User: How can a nanobody grip a site made largely of loops, where glycines and prolines offer little but exposed backbone and small nonpolar surfaces? The target is the ribonuclease P protein component from Actinomycetota.

Target sequence: MLARGNRMRNSQDFRQTIRSGKRSARPTLVAHVVPGGSGYTSVGFVVSKAVGPAVVRNRVKRRLRHLMRDRIERLPPGSRLVIRALPESARHSASSLCRDLDGALAKCGVL

Starting nanobody: DVQLVESGGGLVQPGGSLRLSCAASGFTISSYFMGWFRQAPGKEREFIGAIRPGSDKPYYAVSEKGRFTISRDNSKNTLYLQMNSLRPEDTAVYYCAAYRPERGEGQGERWIYWGQGTLVTVSS

The predicted pose of the binder on its target:
């Protein structure tokens, strides 16, 4: 699981990352990335009701946290990321989420 | 034994250019994220940009608008920051930093090695 120190908690950080970050949209998710910084790398997840019921949303969020765990230390230190799940994320495999995440991060220049 | 030494700072007029160098010893910079930061008086330290291990293509802070260019010379184990069209608000101490990714379940790593900084003053 993604470490507590790497989980974005502040709503201001979410808003700033979404507004200021490099954006890459994929079929199952949108990534917003502010590369690099002096603090710890942090990742926030946005999984709205459009994705589905709470059970589905929790499953999608858990999958994305797991995928980001394996990538966090390869990102520029101090990066801020927000990963927004799209409704299609509920209907696609974990491998599809993985492909979309890697593609989005690569397009944002951080992988 | 690990050391980062910045040089090239000084006084420059607005519109001028400077090239900063960061000489590394005790490790091979091609294996590290190598980055530049600055800290203006009374402000928080600000990320400028970095180069990831195994690549020569730099990343820049979202706020960076193309006046600064980061490069490295692996044969000299040195990182560079070319600064053009300098403005008084670019006055700051400029720092070089390094990070090597490592596996673990702990918190994400921070920039581990830091230089002493070099002062850039942009003034008439």
């Amino acid at each position: 699981m993604l470490a507590r120190g790497n989980r974005m908690r502040n709503s201001q950080d979410f808003r700033q990352t979404i507004r200021s970050g490099k954006r890459s949209a994929r079929p199952t998710l949108v990534a917003h990335v502010v590369p690099g910084g002096s603090g710890y790398t942090s990742v926030g997840f946005v999984v709205s009701k459009a994705v589905g019921p709470a059970v589905v949303r929790n499953r999608v969020k858990r999958r994305l946290r797991h995928l980001m765990r394996d990538r966090i230390e390869r990102l520029p230190p101090g990066s801020r990321l927000v990963i927004r799940a799209l409704p299609e994320s509920a209907r696609h495999s974990a491998s599809s989420l993985c492909r979309d995440l890697d593609g989005a991060l690569a397009k944002c220049g951080v992988l | 034994d690990v050391q980062l030494v910045e040089s090239g700072g000084g006084l420059v007029q607005p519109g001028g250019s400077l090239r900063l160098s960061c000489a590394a010893s005790g490790f091979t910079i091609s294996s590290y994220f190598m980055g530049w930061f600055r800290q203006a008086p009374g402000k928080e330290r600000e990320f400028i940009g970095a180069i990831r291990p195994g690549s020569d293509k730099p990343y820049y802070a979202v706020s960076e608008k193309g006046r600064f260019t980061i490069s490295r010379d692996n044969s000299k184990n040195t990182l560079y920051l070319q600064m053009n069209s300098l403005r008084p608000e670019d006055t700051a101490v400029y720092y070089c930093a390094a990070y090597r990714p490592e596996r673990g379940e702990g918190q994400g790593e921070r920039w581990i090695y830091w230089g002493q900084g070099t002062l850039v003053t942009v003034s008439s």

Reply: The options are close packing and hydrogen bonds to that backbone. Initially, binder F33 lies against target R74, L75, P76 and P77, while binder F37 and F47 cover target P35 through S38. Numbering is sequential along each chain, with no antibody scheme. All structures and binding outcomes here are computed predictions, not measurements.

User: The first mutant has two swaps: F to K at position 33, in CDR1, and Q to Y at position 107, in CDR3, where glutamine grazes target N6 and E73. Would that be a step backward?

Reply: Yes, predicted binding worsens, and no reliable pose emerges. Losing the aromatic ring at 33 may matter, but the swaps cannot be separated. The start remains the baseline, the best design so far.

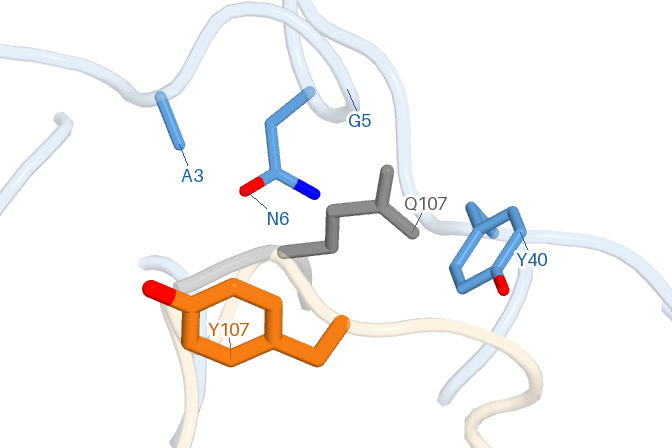
Q to Y at position 107, overlaid on the earlier pose, with the old side chain gray, the new orange, and target A3, G5, N6 and Y40 blue. Only one of the repeated predictions is pictured each time, with dashes for its possible hydrogen bonds; a bond that most other predictions lack is treated as absent in the text.

User: Binder R110, in CDR3, rests on target Y40. Would R to W at position 110 be affinity-maturing?

Reply: No, it erodes predicted affinity and leaves the binder's placement uncertain. A rigid indole may fit poorly where flexible arginine lies along the tyrosine.

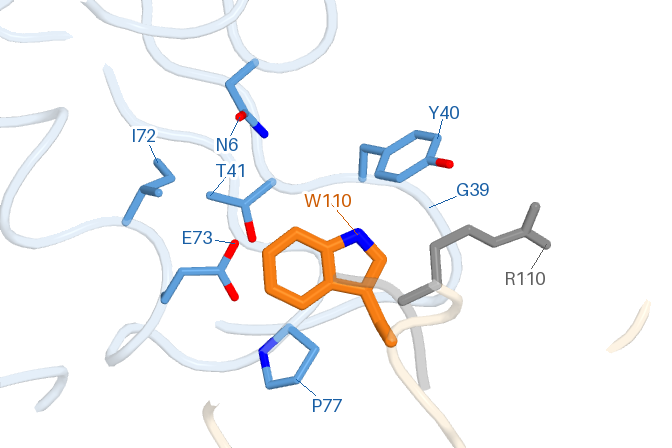
R to W at position 110, near target G39, Y40 and T41.

User: Back at the phenylalanine covering target R74 through P77, is F to W at position 33 a gain-of-affinity swap?

Reply: Yes, predicted affinity improves, and W33 joins the baseline. It packs against target L75, P76 and P77, its broader face probably suiting the proline rings. Binder W111 also reaches target S38, while binder R52 loses its hold on target V110.

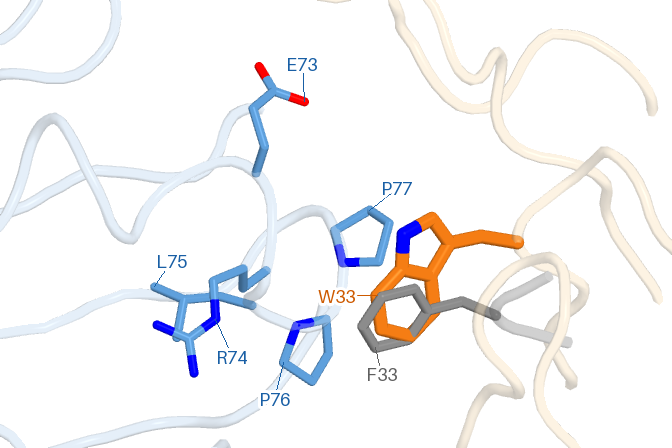
F to W at position 33, beside target L75, P76 and P77.

User: Would Y in that spot over target L75 through P77, W to Y at position 33, be a step backward?

Reply: Yes, modelled binding worsens sharply, with no dependable pose. Being aromatic is apparently not enough.

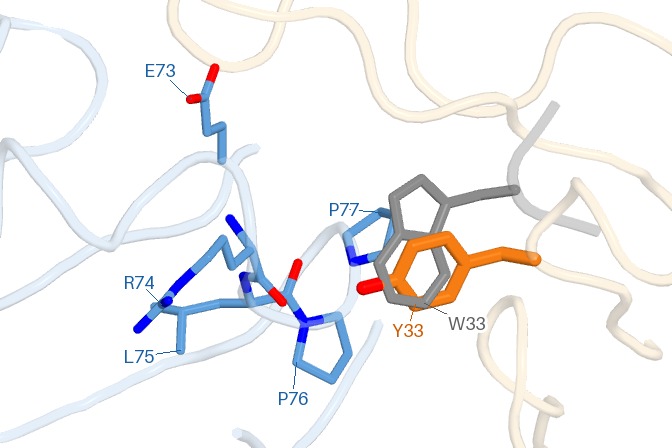
W to Y at position 33, with target E73 through P77.

User: Would W to D at position 33, on the same patch, mature affinity?

Reply: No, predicted affinity falls steeply, and the docking is unresolved. Aspartate likely sacrifices packing while bringing a charge that is costly to bury.

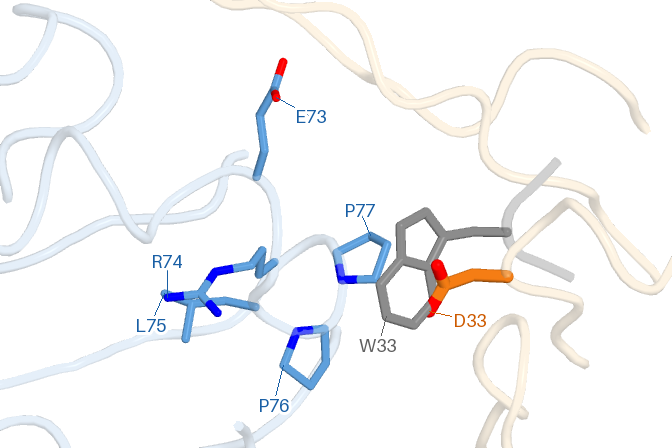
W to D at position 33, facing target E73 through P77.

User: Binder E105, in CDR3, has no consistent target contact. Does E to R at position 105 gain affinity?

Reply: No, predicted affinity is about unchanged, so the baseline keeps E105. The arginine only brushes target E73, perhaps too loosely for their opposite charges to help.

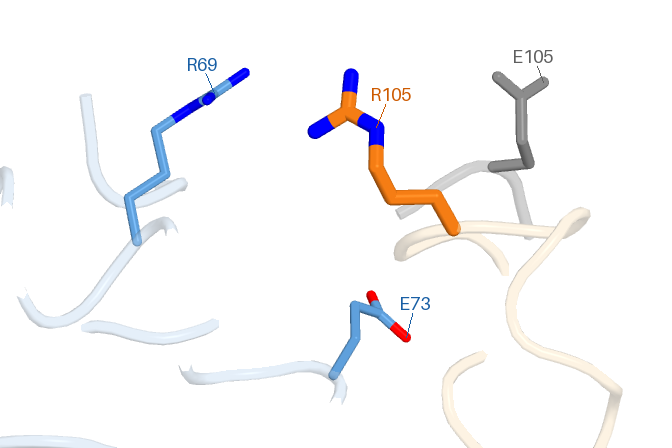
E to R at position 105, in the new pose near target R69 and E73.

User: Next come W to Y at position 33 and W to Y at position 111. Binder W33 covers the target's proline pair, while W111, in CDR3, hydrogen-bonds to the target's G37 backbone and touches its S38 and P77. A step backward?

Reply: Yes, a large one in the predictions, without a trustworthy pose. Y33 alone already costs heavily, so this says little about position 111.

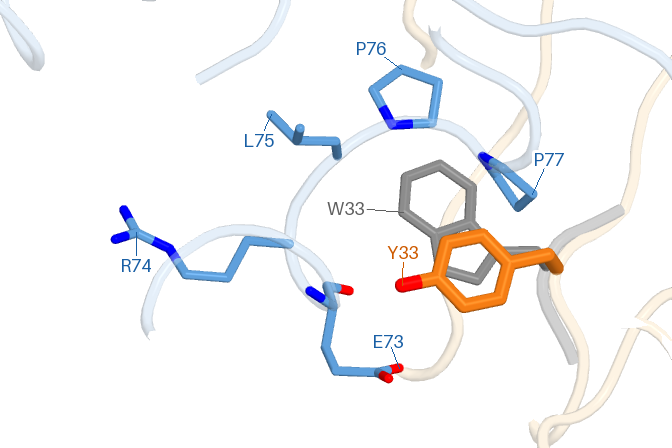
W to Y at position 33, overlaid on the earlier pose beside target E73 through P77.

User: Would W to L at position 33, keeping a nonpolar group for target L75 through P77, be affinity-maturing?

Reply: No, it erodes predicted affinity. The binder docks differently, with L33 against target G39 and Y40, suggesting that leucine cannot anchor it on the prolines.

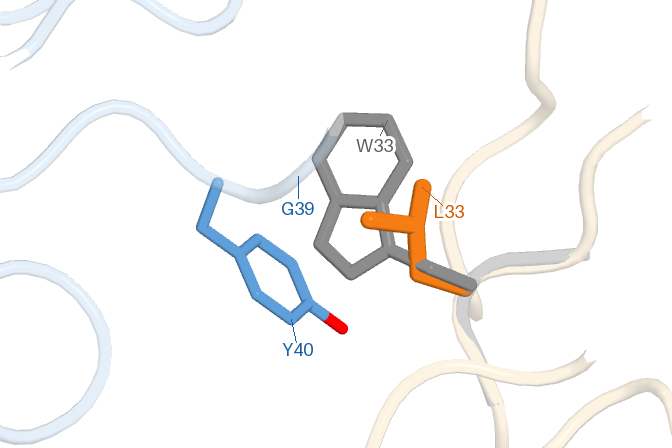
W to L at position 33, in the new pose by target G39 and Y40.

User: Binder W33 sits on the prolines, and R52, in CDR2, only skims target R74. Is W to Y at position 33 with R to G at position 52 a gain in affinity?

Reply: No, predicted affinity drops, and no clear pose forms. The loss is milder than with Y33 alone, though there are no contacts to explain why.

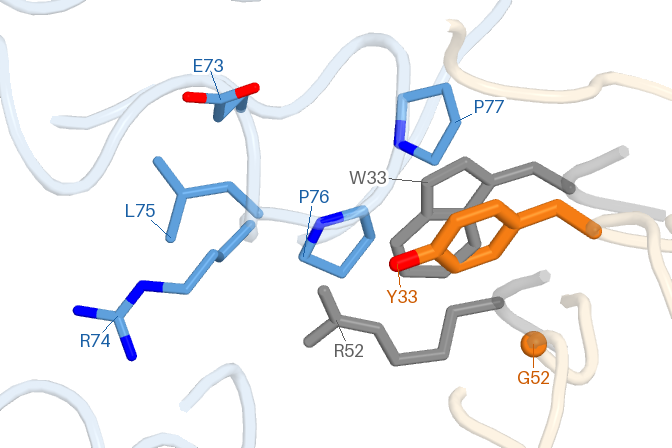
W to Y at position 33 and R to G at position 52, with target E73 through P77.

User: From those same contacts, would W to Y at position 33 with R to L at position 52 set the binder back?

Reply: Yes, modelled binding worsens. Y33 covers target L75 through P77 and hydrogen-bonds to the R74 backbone, while L52 grazes target V110. Binder Y59 and V62 pick up target P35 and S20, respectively, but binder W111 loses target S38. The additions apparently cannot replace the indole.

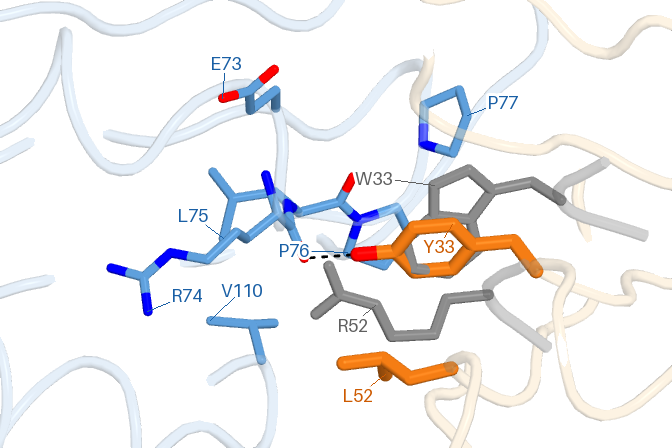
W to Y at position 33 and R to L at position 52, with target E73 through P77 and V110.

User: Would W to V at position 33, again over the target's proline pair, mature affinity?

Reply: No, computed affinity erodes badly, with no settled placement. Short, branched valine probably cannot span the patch.

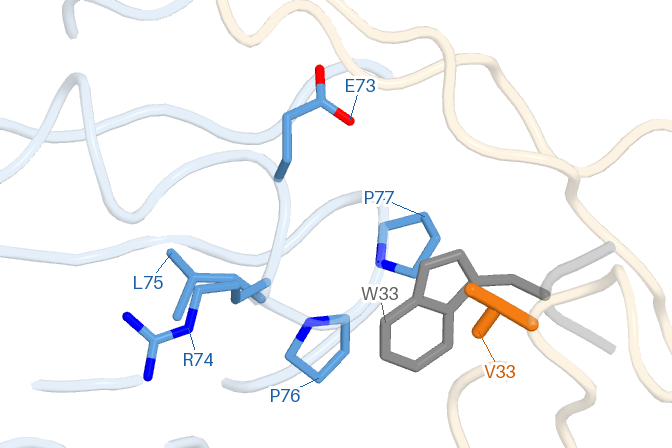
W to V at position 33, near target E73 through P77.

User: Binder R52 skims target R74, and binder W111 holds target G37, S38 and P77. Does R to W at position 52 with W to I at position 111 gain affinity?

Reply: No, predicted affinity is greatly reduced, and the pose is uncertain. Crowding at 52 or lost packing at 111 could be responsible; neither is isolated.

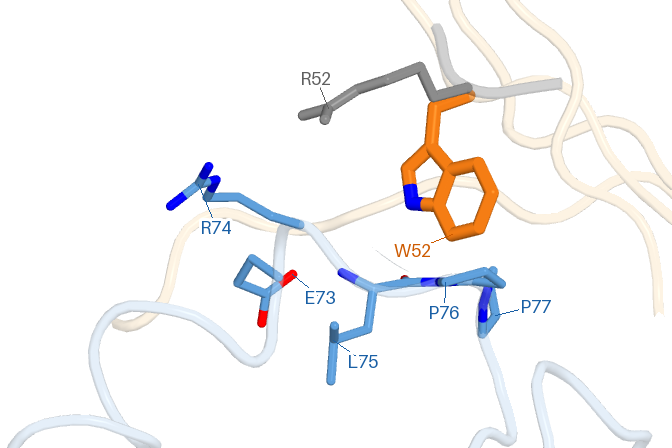
R to W at position 52, overlaid on the earlier pose near target E73 through P77.

User: Would W to R at position 33, replacing the ring on target L75 through P77, be a step backward?

Reply: Yes, expected binding is far weaker, with no convincing pose. Arginine is long, but its charge probably suits neither the nonpolar patch nor nearby target R74.

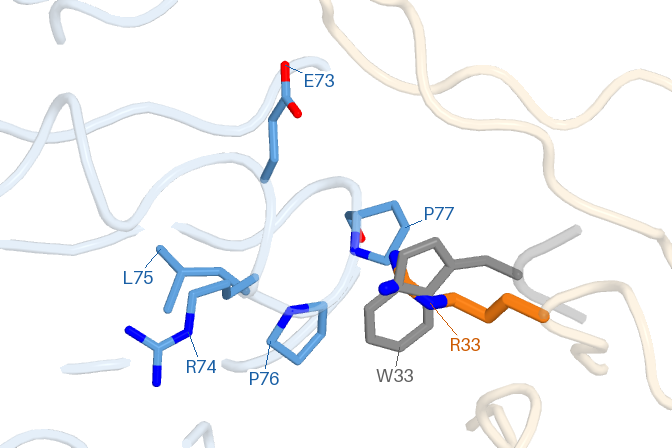
W to R at position 33, beside target E73 through P77.

User: Binder P58, in CDR2, makes no lasting target contact. Would P to T at position 58 be affinity-maturing?

Reply: Yes, predicted affinity rises greatly, and T58 joins W33 in the baseline. Threonine makes no lasting contact either, but neighboring K57 gains a hydrogen bond to the target's L111 backbone, and binder V62 meets target K22. Removing proline's constraint may let the loop settle more favorably.

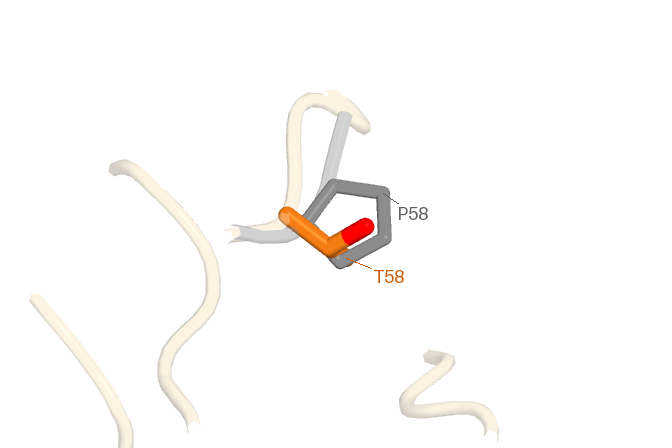
P to T at position 58, with no target residue close enough to draw.

User: On this baseline, W33 still covers target L75 through P77. Is W to Y at position 33 a gain-of-affinity swap here?

Reply: No, it sharply reduces predicted affinity. Y33 keeps target P76 and P77 but misses L75, consistent with a ring that covers too little. Binder F47 also loses target P35, and binder V62 shifts from target K22 to V34.

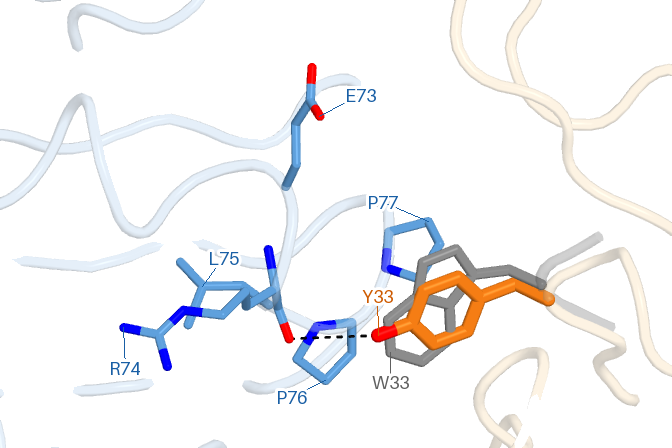
W to Y at position 33, alongside target E73 through P77.

User: In CDR3, E105 now grazes target R4, and I112 has no regular target partner. Would E to R at position 105 with I to P at position 112 be a step backward?

Reply: No, a predicted step forward, and both enter the baseline. R105 merely brushes target E73, and P112 has no steady partner. However, the backbones of binder G104 and Q107 gain hydrogen bonds to target E73 and N6, respectively, and Q107 also bonds to target T41, while binder W111 loses target S38. CDR3 may be settling into a better shape. R105 alone is neutral on an earlier baseline, so the cause could be the proline or the combination.

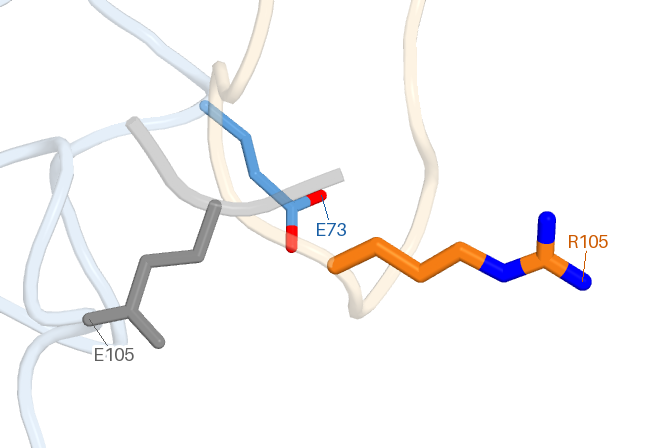
E to R at position 105, in the new pose beside target E73.

User: Binder W33 now spans target R74 through P77, and binder R110 lies against target G39 and Y40. Would W to Y at position 33 with R to F at position 110 mature affinity?

Reply: No, predicted affinity erodes severely. Y33 hydrogen-bonds to the target's R74 and L75 backbone but packs only against the prolines, and F110 keeps only target G39. Binder Q107 loses its bonds to target T41 and the E73 backbone, along with its packing against I72. Both swaps may contribute.

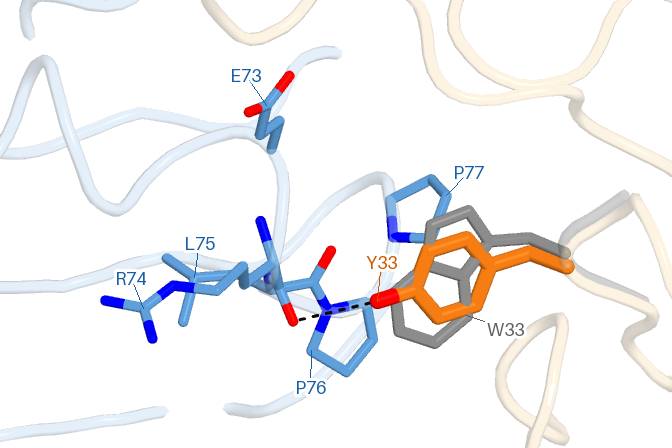
W to Y at position 33, shown with target E73 through P77.

User: With W33 on that same stretch and R105 brushing target E73, is W to R at position 33 plus R to N at position 105 a gain in affinity?

Reply: No, computed affinity falls steeply, without a reliable pose. R33 is the likelier cause, given its earlier effect alone.

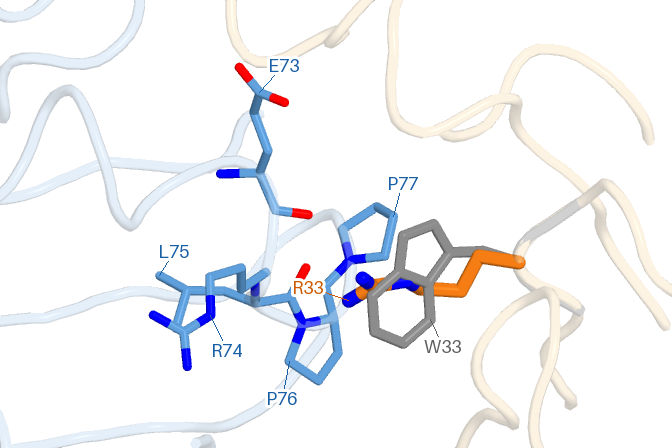
W to R at position 33, overlaid on the earlier pose by target E73 through P77.

User: Which design comes out best overall?

Reply: The one carrying W33, T58, R105 and P112. It is predicted to bind far better than the start, with a confidently modelled interface.

Its sequence: DVQLVESGGGLVQPGGSLRLSCAASGFTISSYWMGWFRQAPGKEREFIGAIRPGSDKTYYAVSEKGRFTISRDNSKNTLYLQMNSLRPEDTAVYYCAAYRPERGRGQGERWPYWGQGTLVTVSS

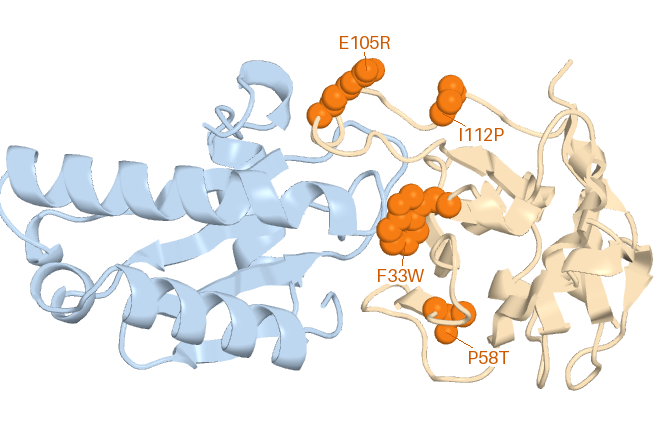
The final complex, with the target pale blue, the binder pale orange, and side chains that differ from the start as orange spheres.

User: What does this target want from a binder?

Reply: The predictions favor broad aromatic faces on its glycine- and proline-rich loops. Tryptophan is the best residue tried at binder position 33, covering target R74 through P77, with binder Y59, Y99 and W111 also meeting the prolines. Framework F37 and F47 cover target P35 through S38, and arginine at binder position 110 suits target G39 and Y40.

Around that core, binder R52, K57, Q107 and W111 hydrogen-bond to the target's backbone. Residues with little direct contact matter too: the predictions favor T58, and R105 together with P112, probably through loop shape. They argue against smaller or charged side chains at 33 and tryptophan at 110, and offer no support for replacing W111, although it changes only alongside other swaps.